The target is the reverse transcriptase zinc-binding domain-containing protein of Amphibalanus amphitrite.

Target sequence: MVDARTTAFHPHPAPTPGHNDLSRWEACTLSQLRTGASPLTRDVVHRLGLAADATCPACGEPDSAAHLLTECPAYEAARRRRWGLDPSLGDVLGGPATLVVDYIRAVGRVDPPIDPPVPPSP

Starting antibody Fv, numbered sequentially along each of its heavy (H:) and light (L:) chains: VH: QVQLTESGPGLVAPSQSLSITCTVSGFLLKLDDVHWVRQPPGKGLEWLVVIRSKGRKVYNSALKSRLSISKDNSKSQVFLKMNSLQTDDTAMYYCARNNSFDYWGQGTTLTVSS VL: DIELTQSPATLSVTPGDSVSLSCRASQSVSIRLHWYQQKSHESPRLLIKYANFLMSGIPSRFSGSGSGTDFTLSINSVETEDFGMYFCQQSFNGTSTFGGGTKLEIK

Folding the sequences together gives this model.
């Protein structure tokens, strides 16, 4: 089995703040969140065998795109500033793409939440 | 694809209650919001109420005492009830998806008349 | 409650004219303002969401601008299929309000 940690994730640099245009990383990230295939969520990296469980690194609840974008209590204030109280997944993903990207950066979910590799035996 | 369809009684006597149903397809009520909006003949649009994906309800403050909303996620149905109907409640009633109303039903006409 | 005032109430133009429709909010709604077209006997159609995001399938002659309290829908070179009603709608802070509408009609 090919180790996905060495081949799958080459994130693009974050774009300059204030641009409406999306970088390639931003466009790929949004597409993956919309389909539930984003490696920024622990459920995806767990399915890939790169994490021991599918729990959110911030709150410990099951982690999915829906959890990251609409449910995680650790990120509630960041969501409220951008979408108001209690937004639906449809509102978040159907709204301005730059708000979603800005939110993801603001809450620090820019890297796949992969477990460290097992160290080689001494 | 995404579709919303309203169904209702058509004609109701004054002082009675309206019950109308929005049946949705192509999306899940547990992930998206549904709003109700009405339009009297020849007039503008009036927002009535939303039921959010997680069940929170927000009402037009002027109508809150007469409105209730509920849903059944497994049946893909949203239910609107309006009490104490008067003739000025005569309108086309629409359901629509999410806060930017990206999809609308075709509407169902309610006439409040003796 | 946030009130939306649309102006003018009626706009009479010849095909080929360029027009601007105004929507003013009684308090800031940030960018949470959306524009709809409604033709006779039809449901409204979303043209622009979040002030300036043009929906897929809407002609590029439509554009939106503004933030806060002052918003504009622009139509460059009106075509005959553009006549009808235009509404703005705010979605700030969990509630929604519609403007009274602007009728775009042939001169």
């Amino acid at each position: 089995m090919v180790d996905a940690r060495t081949t799958a994730f080459h994130p693009h640099p974050a774009p300059t703040p204030g641009h409406n245009d999306l970088s390639r990383w931003e466009a790929c990230t949004l597409s993956q969140l919309r389909t539930g295939a984003s490696p920024l969520t622990r459920d995806v990296v767990h399915r890939l065998g790169l994490a021991a469980d599918a729990t959110c690194p911030a709150c410990g609840e099951p982690d999915s795109a829906a959890h990251l974008l609409t449910e995680c209590p650790a990120y509630e204030a960041a969501r409220r500033r951008r979408w108001g109280l209690d937004p639906s997944l449809g509102d978040v993903l159907g709204g301005p793409a730059t708000l979603v990207v800005d939110y993801i950066r603001a809450v620090g979910r820019v890297d796949p939440p992969i477990d460290p590799p097992v160290p080689p035996s001494p | 694809q995404v579709q919303l369809t309203e169904s209702g009684p058509g004609l109701v006597a004054p002082s009675q209650s309206l019950s109308i149903t929005c049946t949705v397809s192509g999306f899940l009520l547990k992930l998206d919001d549904v709003h109700w909006v009405r339009q009297p003949p020849g007039k503008g649009l009036e927002w009535l109420v939303v039921i959010r994906s997680k069940g929170r309800k927000v009402y037009n403050s002027a109508l809150k005492s007469r409105l209730s909303i509920s849903k059944d996620n497994s049946k893909s149905q949203v239910f609107l009830k309006m009490n104490s109907l008067q003739t000025d409640d005569t309108a086309m009633y629409y359901c629509a998806r999410n806060n930017s109303f990206d999809y609308w039903g075709q509407g169902t006409t309610l006439t409040v008349s003796s | 409650d946030i009130e939306l005032t649309q102006s003018p109430a009626t706009l009479s133009v010849t095909p080929g004219d360029s027009v601007s429709l105004s929507c003013r909010a009684s308090q800031s709604v940030s960018i949470r303002l959306h524009w709809y077209q409604q033709k006779s006997h039809e449901s409204p159609r979303l043209l622009i969401k979040y002030a300036n995001f043009l929906m897929s399938g809407i002609p590029s002659r439509f554009s939106g601008s503004g933030s806060g309290t002052d918003f504009t829908l622009s139509i460059n070179s009106v075509e005959t299929e553009d006549f009808g009603m235009y509404f703005c709608q705010q979605s700030f802070n969990g509630t929604s309000t519609f403007g009274g509408g602007t009728k775009l009609e042939i001169k």

All structures and binding outcomes here come from computed models of the complex, not from measurements.

H:R52Q: keep or toss, binding-wise?

Result: Either, as predicted binding is about the same, and the starting design stays as the reference, the best design so far. The mutation replaces a positively charged CDR-H2 arginine with a neutral, polar glutamine. Neither version settles reliably on the target, so there are no contacts to compare.

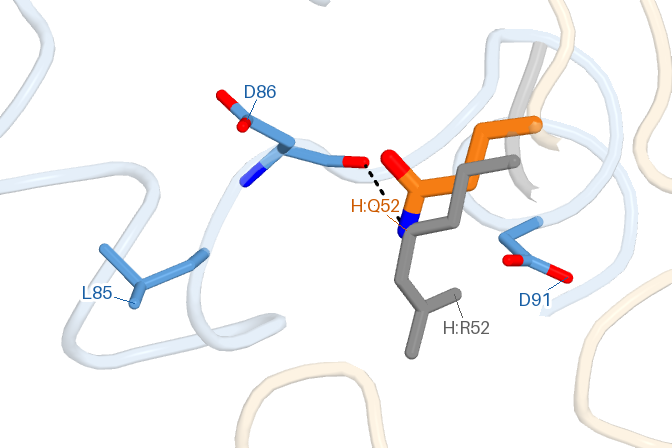
H:R52Q near target Leu85, Asp86 and Asp91, with the old side chain in gray, the new one in orange and target residues in blue. These views use one predicted model apiece and draw its polar contacts as dashes; the text counts only contacts that most of the models share.

How does the L:Y50H mutant stack up against the reference on binding?

Result: Behind it in the prediction, so the tyrosine stays. Histidine gives this CDR-L2 position a smaller, more polar ring. Lost aromatic surface may matter, but without a trustworthy placement for either design, that is only a guess.

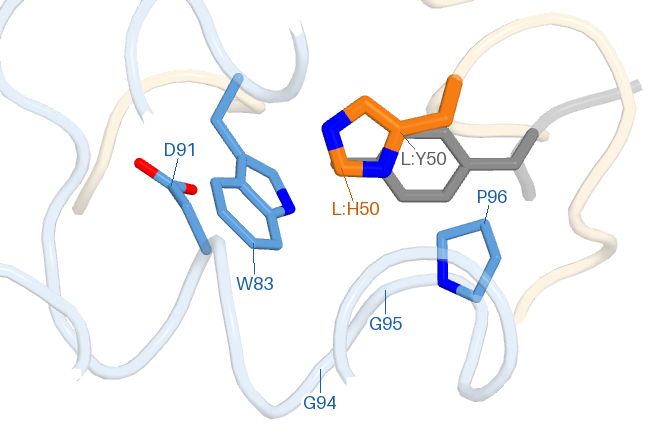
L:Y50H with target Trp83, Asp91, Gly94, Gly95 and Pro96.

What would you expect if H:R56N and H:N99R were applied together?

Result: Expect roughly unchanged binding, and neither is carried forward. The pair removes a positive charge from CDR-H2 and adds one to CDR-H3. The binder's placement remains uncertain, and we cannot tell whether the mutations are each harmless or cancel out.

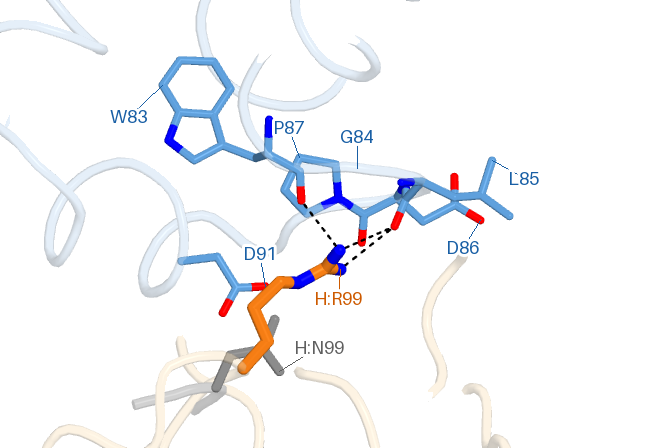
H:N99R with the target stretch from Trp83 to Pro87, and Asp91.

Can you predict the effect of L:S30D on complex formation?

Result: Complex formation is predicted to be favoured, and this mutant becomes the reference. The binder now takes up a defined position on the target. Yet the new CDR-L1 aspartate makes no consistent contact, so direct interactions do not explain the gain. Its negative charge might act at a distance on the target's run of Arg80, Arg81 and Arg82.

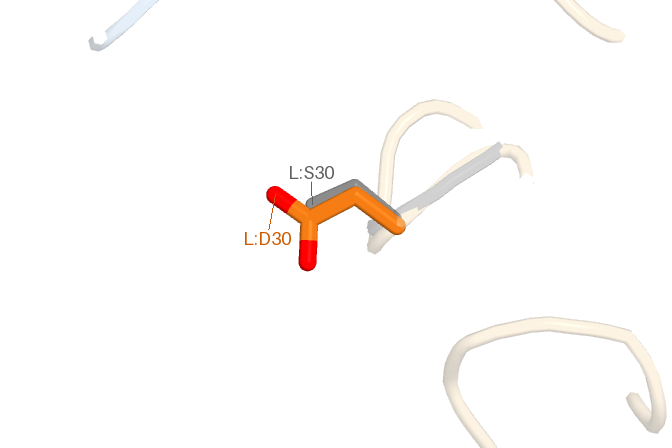
L:S30D, with the old binder laid onto the new pose and no target residue near enough to draw.

H:R52Y: a mutation to keep or to toss?

Result: Toss; predicted binding worsens. In the reference, H:Arg52 lies against target Asp86, while the tyrosine mutant cannot be placed with confidence. A flexible, positive side chain plausibly suits this acidic loop residue better than a rigid, neutral ring. The earlier glutamine was tried before the binder had a defined contact to lose.

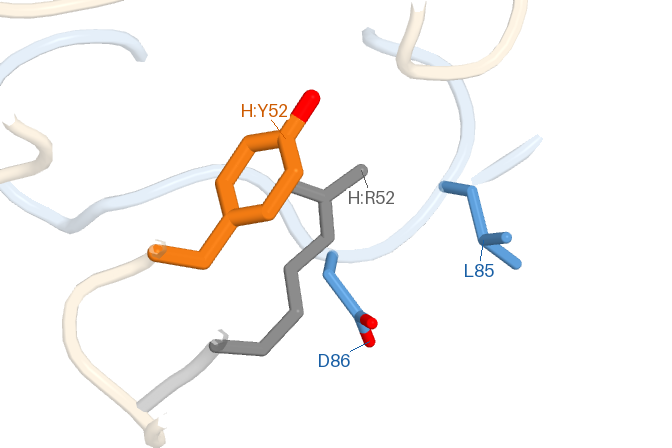
H:R52Y beside target Leu85 and Asp86.

How does a mutant carrying H:L28Y and H:R56I compare with the reference?

Result: Far behind it in predicted binding, and both mutations are dropped. H:Leu28 in CDR-H1 has no lasting contact with the target, whereas H:Arg56 rests against target Asp86. The mutant loses its defined placement. Putting a hydrocarbon beside that carboxylate is a likely cause, although the tyrosine could share the blame.

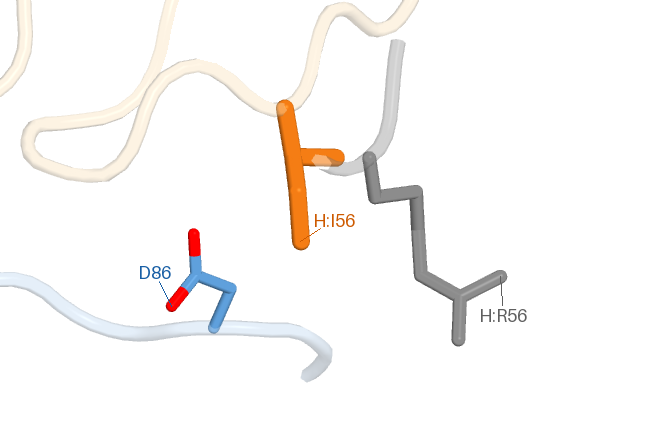
H:R56I beside target Asp86.

What should you expect from combining H:D102L with L:S56T?

Result: Expect about the same binding, so the reference stands. Neither the CDR-H3 position nor the CDR-L2 position holds on to the target, before or after. The binder does shift, and H:Arg52 gains a hydrogen bond to the backbone of target Trp83. Meanwhile, the H:Asn99 backbone loses its bond to target Asp91, as does L:Lys49 to the backbone of target Gly94. These changes may roughly balance.

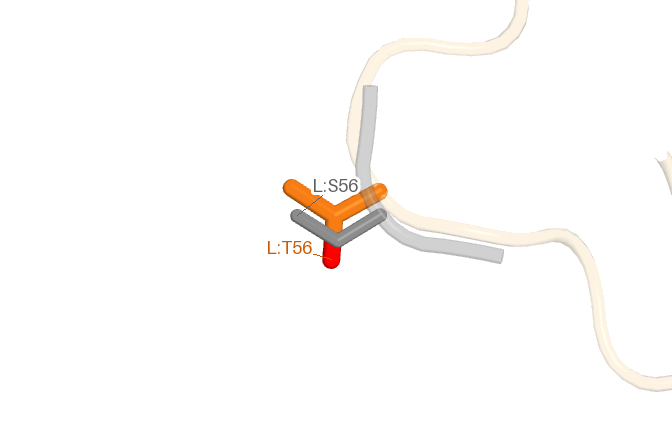
L:S56T, with the old binder overlaid on the new pose and no target residue within drawing range.

What does L:Y50W do to complex formation?

Result: Complex formation is predicted to be strongly disfavoured, and the tyrosine is retained. L:Tyr50 sits against target Gly95 and Pro96, a loop surface well suited to a flat ring. With tryptophan, no dependable arrangement emerges. Since the smaller histidine also does worse, the site seems to need something close to tyrosine's size and shape.

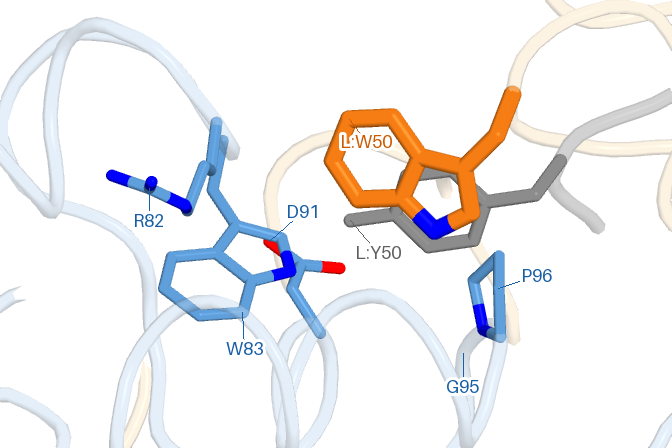
L:Y50W with target Arg82, Trp83, Asp91, Gly95 and Pro96.

H:N98T with L:L54K: keep or toss?

Result: Toss; modelled binding weakens. H:Asn98 in CDR-H3 touches target Asp91, while L:Leu54 in CDR-L2 has no regular partner on the target. The mutant's position is unresolved. Branched threonine may fit beside the aspartate less well than asparagine does, but its effect cannot be separated from that of the added lysine.

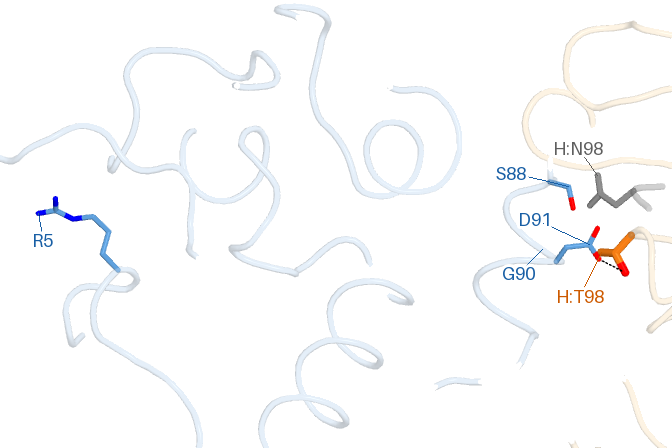
H:N98T with target Arg5, Ser88, Gly90 and Asp91.

Where does the H:D32L mutant stand relative to the reference?

Result: Far behind it on predicted binding, so the aspartate stays. This CDR-H1 residue only grazes target Ser88 and Gly90, yet with leucine the binder no longer settles into place. Such light contact does not explain so large a loss. One possibility is that this edge of the interface needs a polar side chain.

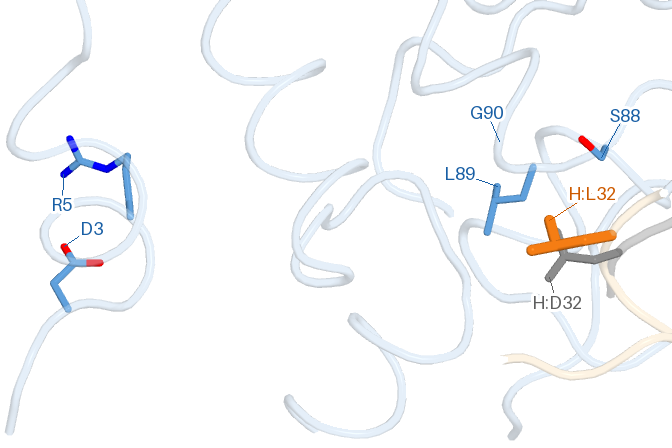
H:D32L with target Asp3, Arg5, Ser88, Leu89 and Gly90.

What would you expect if the binder received L:R32N and L:G94S?

Result: Expect much stronger binding, probably. This mutant becomes the reference, with L:S30D still in place. In CDR-L1, L:Arg32 donates a hydrogen bond to the backbone of target Arg82; the asparagine instead nestles against target Trp83 and bonds to the backbone of Gly84. In CDR-L3, L:Gly94 has no stable contact, whereas the serine touches target Asp86 and hydrogen-bonds to it.

The binder also shifts. H:Lys54 gains a salt bridge with target Glu71, H:Asn99 bonds to the backbone of target Asp86, and L:Ile31 meets target Leu99, while L:Tyr50 leaves target Gly95. A short, neutral amide may sit more easily than arginine beside the target's arginine-rich helix, and serine offers a hydroxyl that glycine lacks. Because the mutations arrive together, neither can take sole credit.

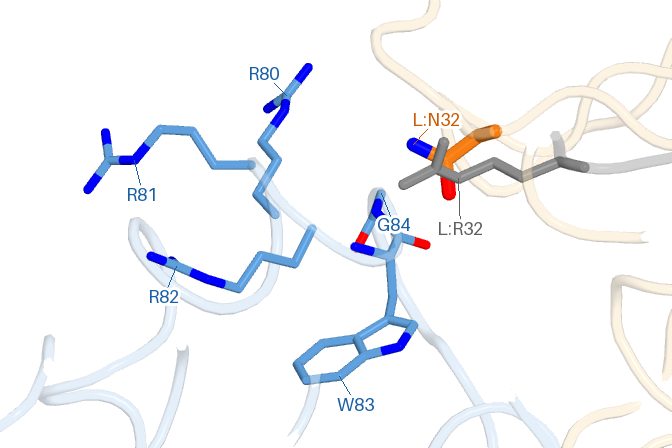
L:R32N with target Arg80, Arg81, Arg82, Trp83 and Gly84.

Can you predict how H:D32N and L:F92W together affect complex formation?

Result: They are predicted to leave it essentially unaffected, and neither is adopted. H:Asn32 brushes target Ser88 and Gly90 just as the aspartate does, which suggests, given the leucine result, that polarity matters more there than charge. In CDR-L3, L:Trp92 preserves the backbone-to-backbone bond with target Leu85. It leans on target Arg80 instead of Gly84, and its backbone bonds to that arginine.

Elsewhere, H:Leu31 forms a backbone bond with target Gly90, L:Asp30 reaches target Arg81, and L:Lys49 meets target Pro96. However, H:Asn99 and L:Ser94 lose their bonds to target Asp86, so the exchange looks even.

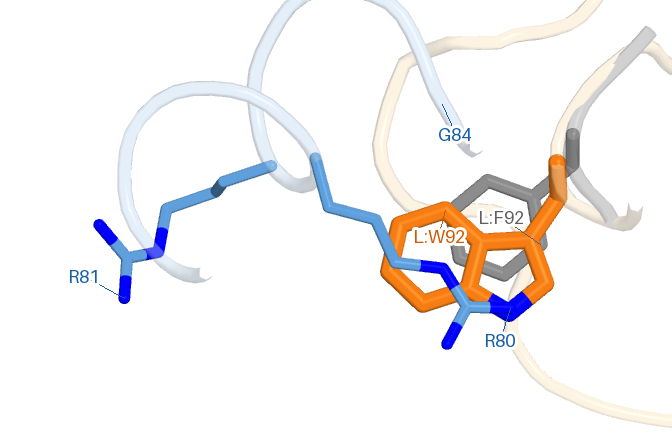
L:F92W with target Arg80, Arg81 and Gly84.

H:L31E plus H:S100F: keep or toss, as far as binding goes?

Result: Toss; computed binding declines. Unlike the leucine, H:Glu31 in CDR-H1 engages the target, touching Leu89 and bonding backbone to backbone with Leu89 and Gly90. In CDR-H3, the backbone bond from H:Ser100 to target Asp91 gives way to a phenylalanine pressed against Asp91 and Gly94.

The binder moves, and although L:Tyr50 regains target Gly95, L:Asn32 loses target Trp83 and Gly84, and H:Asn99 loses its bond to target Asp86. The new contacts apparently fail to repay those they displace, though either mutation could be responsible.

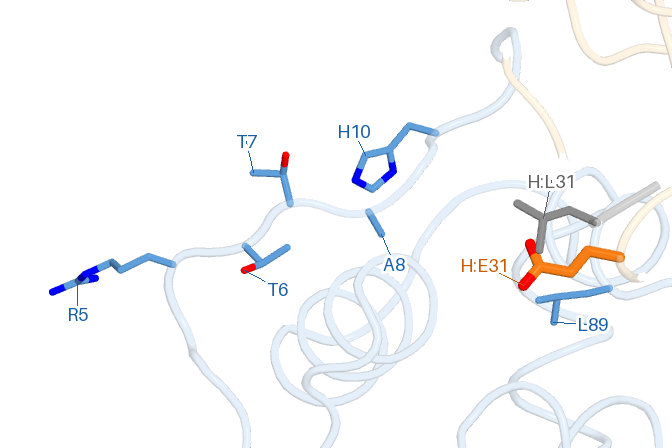
H:L31E with target Arg5 through Ala8, His10 and Leu89.

How does the mutant with L:S91N and L:S94V measure up against the reference?

Result: Behind it in modelled binding, so both CDR-L3 serines stay. L:Ser91 only skims target Trp83 and Leu85, while the asparagine makes a backbone-to-backbone bond with Leu85. L:Val94 has no hydroxyl for target Asp86 and contacts Leu85 instead. H:Asn99 gains a bond to the backbone of target Leu85, and L:Phe92 gains a backbone bond to target Arg80 but leaves Gly84. New hydrogen bonds, then, do not guarantee improvement. Either larger side chain may disturb the loop's fit.

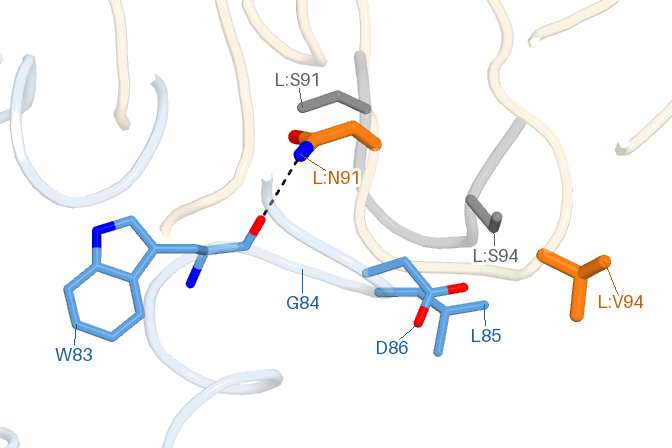
L:S91N and L:S94V with target Trp83, Gly84, Leu85 and Asp86.

What would you expect from L:F53L?

Result: Expect much weaker binding, most likely, and the phenylalanine stays. L:Phe53 in CDR-L2 rests on target Pro96. Leucine still reaches that proline, and both it and L:Tyr50 pick up target Gly95. Farther away, though, H:Arg52 and H:Asn99 lose their bonds to the backbone of target Asp86, and L:Phe92 comes off target Gly84. Aromatic faces pair well with proline rings, so the phenylalanine may steady the wider interface in a way leucine cannot.

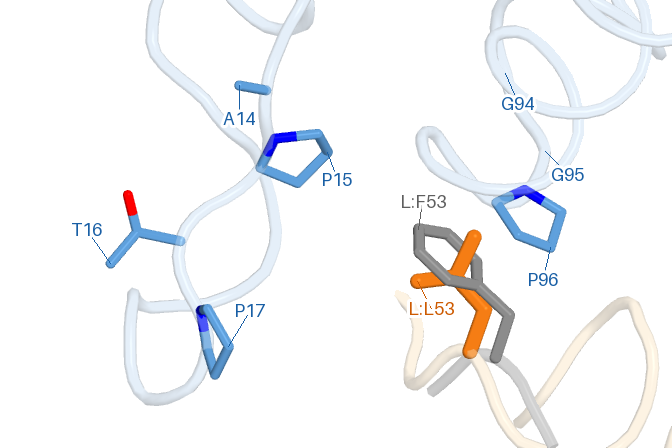
L:F53L with target Gly94, Gly95, Pro96 and the stretch from Ala14 to Pro17.

How do you predict L:S94W changes complex formation?

Result: Complex formation is predicted to be disfavoured, and the reference is unchanged. Tryptophan covers target Leu85 and Asp86 but lacks the serine's hydrogen bond. H:Arg52 gains a salt bridge with target Asp86, while L:Lys49 and L:Tyr50 reach target Gly95 and Leu99, respectively. Against that, H:Arg52 and H:Asn99 release the Asp86 backbone, and L:Phe92 loses target Gly84. Taken with the valine mutant, this suggests that hydrophobic bulk here upsets the fit around the target loop.

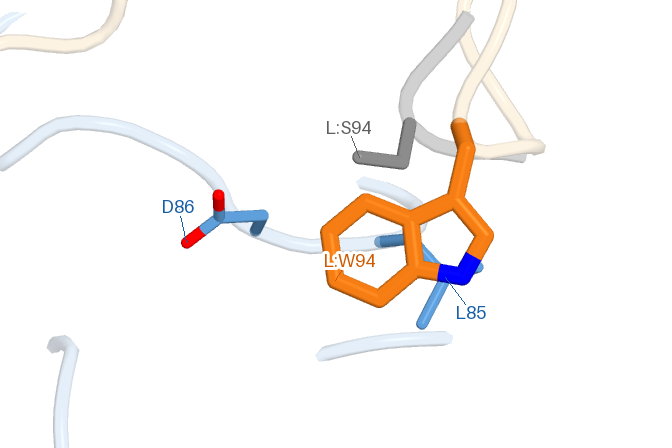
L:S94W beside target Leu85 and Asp86.

L:F92W with L:N93D: keep or toss?

Result: Either; predicted binding is about level, so the reference remains. Tryptophan again trades target Gly84 for Arg80 while holding the backbone bond with Leu85. Next door, the hydrogen bond from L:Asn93 to target Arg80 becomes a salt bridge, and L:Tyr50 gains contact with target Leu99. As in the other L:F92W mutant, L:Ser94 lets go of target Asp86. Drawing this loop toward Arg80 seems to cost about as much as it earns.

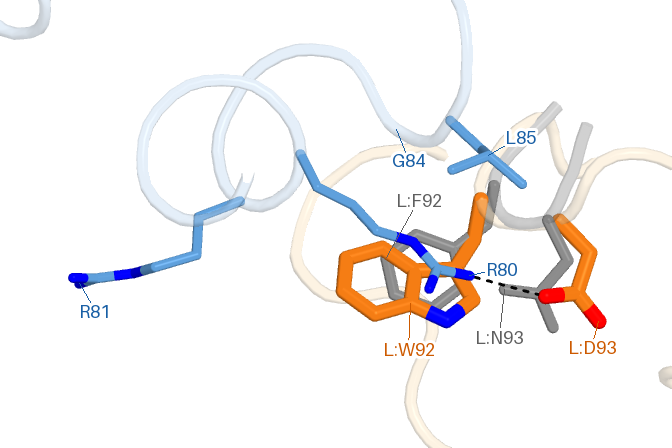
L:F92W and L:N93D with target Arg80, Arg81, Gly84 and Leu85.

The best design overall carries L:S30D, L:R32N and L:G94S, with the heavy chain unchanged. Its predicted binding is far better than that of the start, and its interface is modelled with moderate confidence.

Final sequence: VH: QVQLTESGPGLVAPSQSLSITCTVSGFLLKLDDVHWVRQPPGKGLEWLVVIRSKGRKVYNSALKSRLSISKDNSKSQVFLKMNSLQTDDTAMYYCARNNSFDYWGQGTTLTVSS VL: DIELTQSPATLSVTPGDSVSLSCRASQSVDINLHWYQQKSHESPRLLIKYANFLMSGIPSRFSGSGSGTDFTLSINSVETEDFGMYFCQQSFNSTSTFGGGTKLEIK

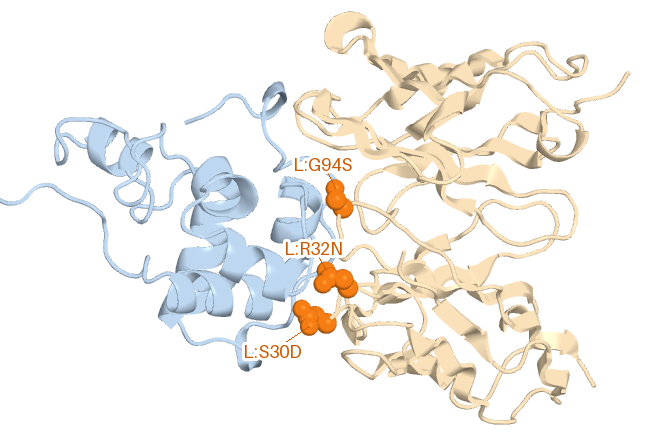
The whole final complex, with the target in pale blue, the binder in pale orange and the side chains that differ from the start as orange spheres.

The predictions favour a binder that reads the target's Gly84 to Ser88 loop and nearby Asp91 with compact polar residues. L:Asn32 meets target Trp83 and Gly84, L:Ser94 meets Asp86, and H:Asn98, H:Asn99 and H:Ser100 gather around Asp86, Ser88 and Asp91. Long, positive side chains face the target's acids, with H:Arg52 and H:Arg56 at Asp86 and H:Lys54 at Glu71. Aromatic rings cover target Pro96, preferably L:Tyr50 and L:Phe53.

There is more freedom near target Arg80, where L:Phe92 can become tryptophan while keeping its backbone bond to target Leu85, and L:Asn93 can become aspartate alongside it. At the margins, the models favour L:Asp30 and a polar side chain at H:Asp32's position, for reasons the contacts leave unclear. H:Asp33 lies near the like-charged target Asp91, a possible liability that remains untested.

The predictions argue against resizing the ring of L:Tyr50, removing that of L:Phe53, or putting hydrophobic bulk in place of H:Asp32, H:Arg52 or L:Ser94. They also give little reward for new contacts bought at the expense of the existing hydrogen bonds around target Asp86.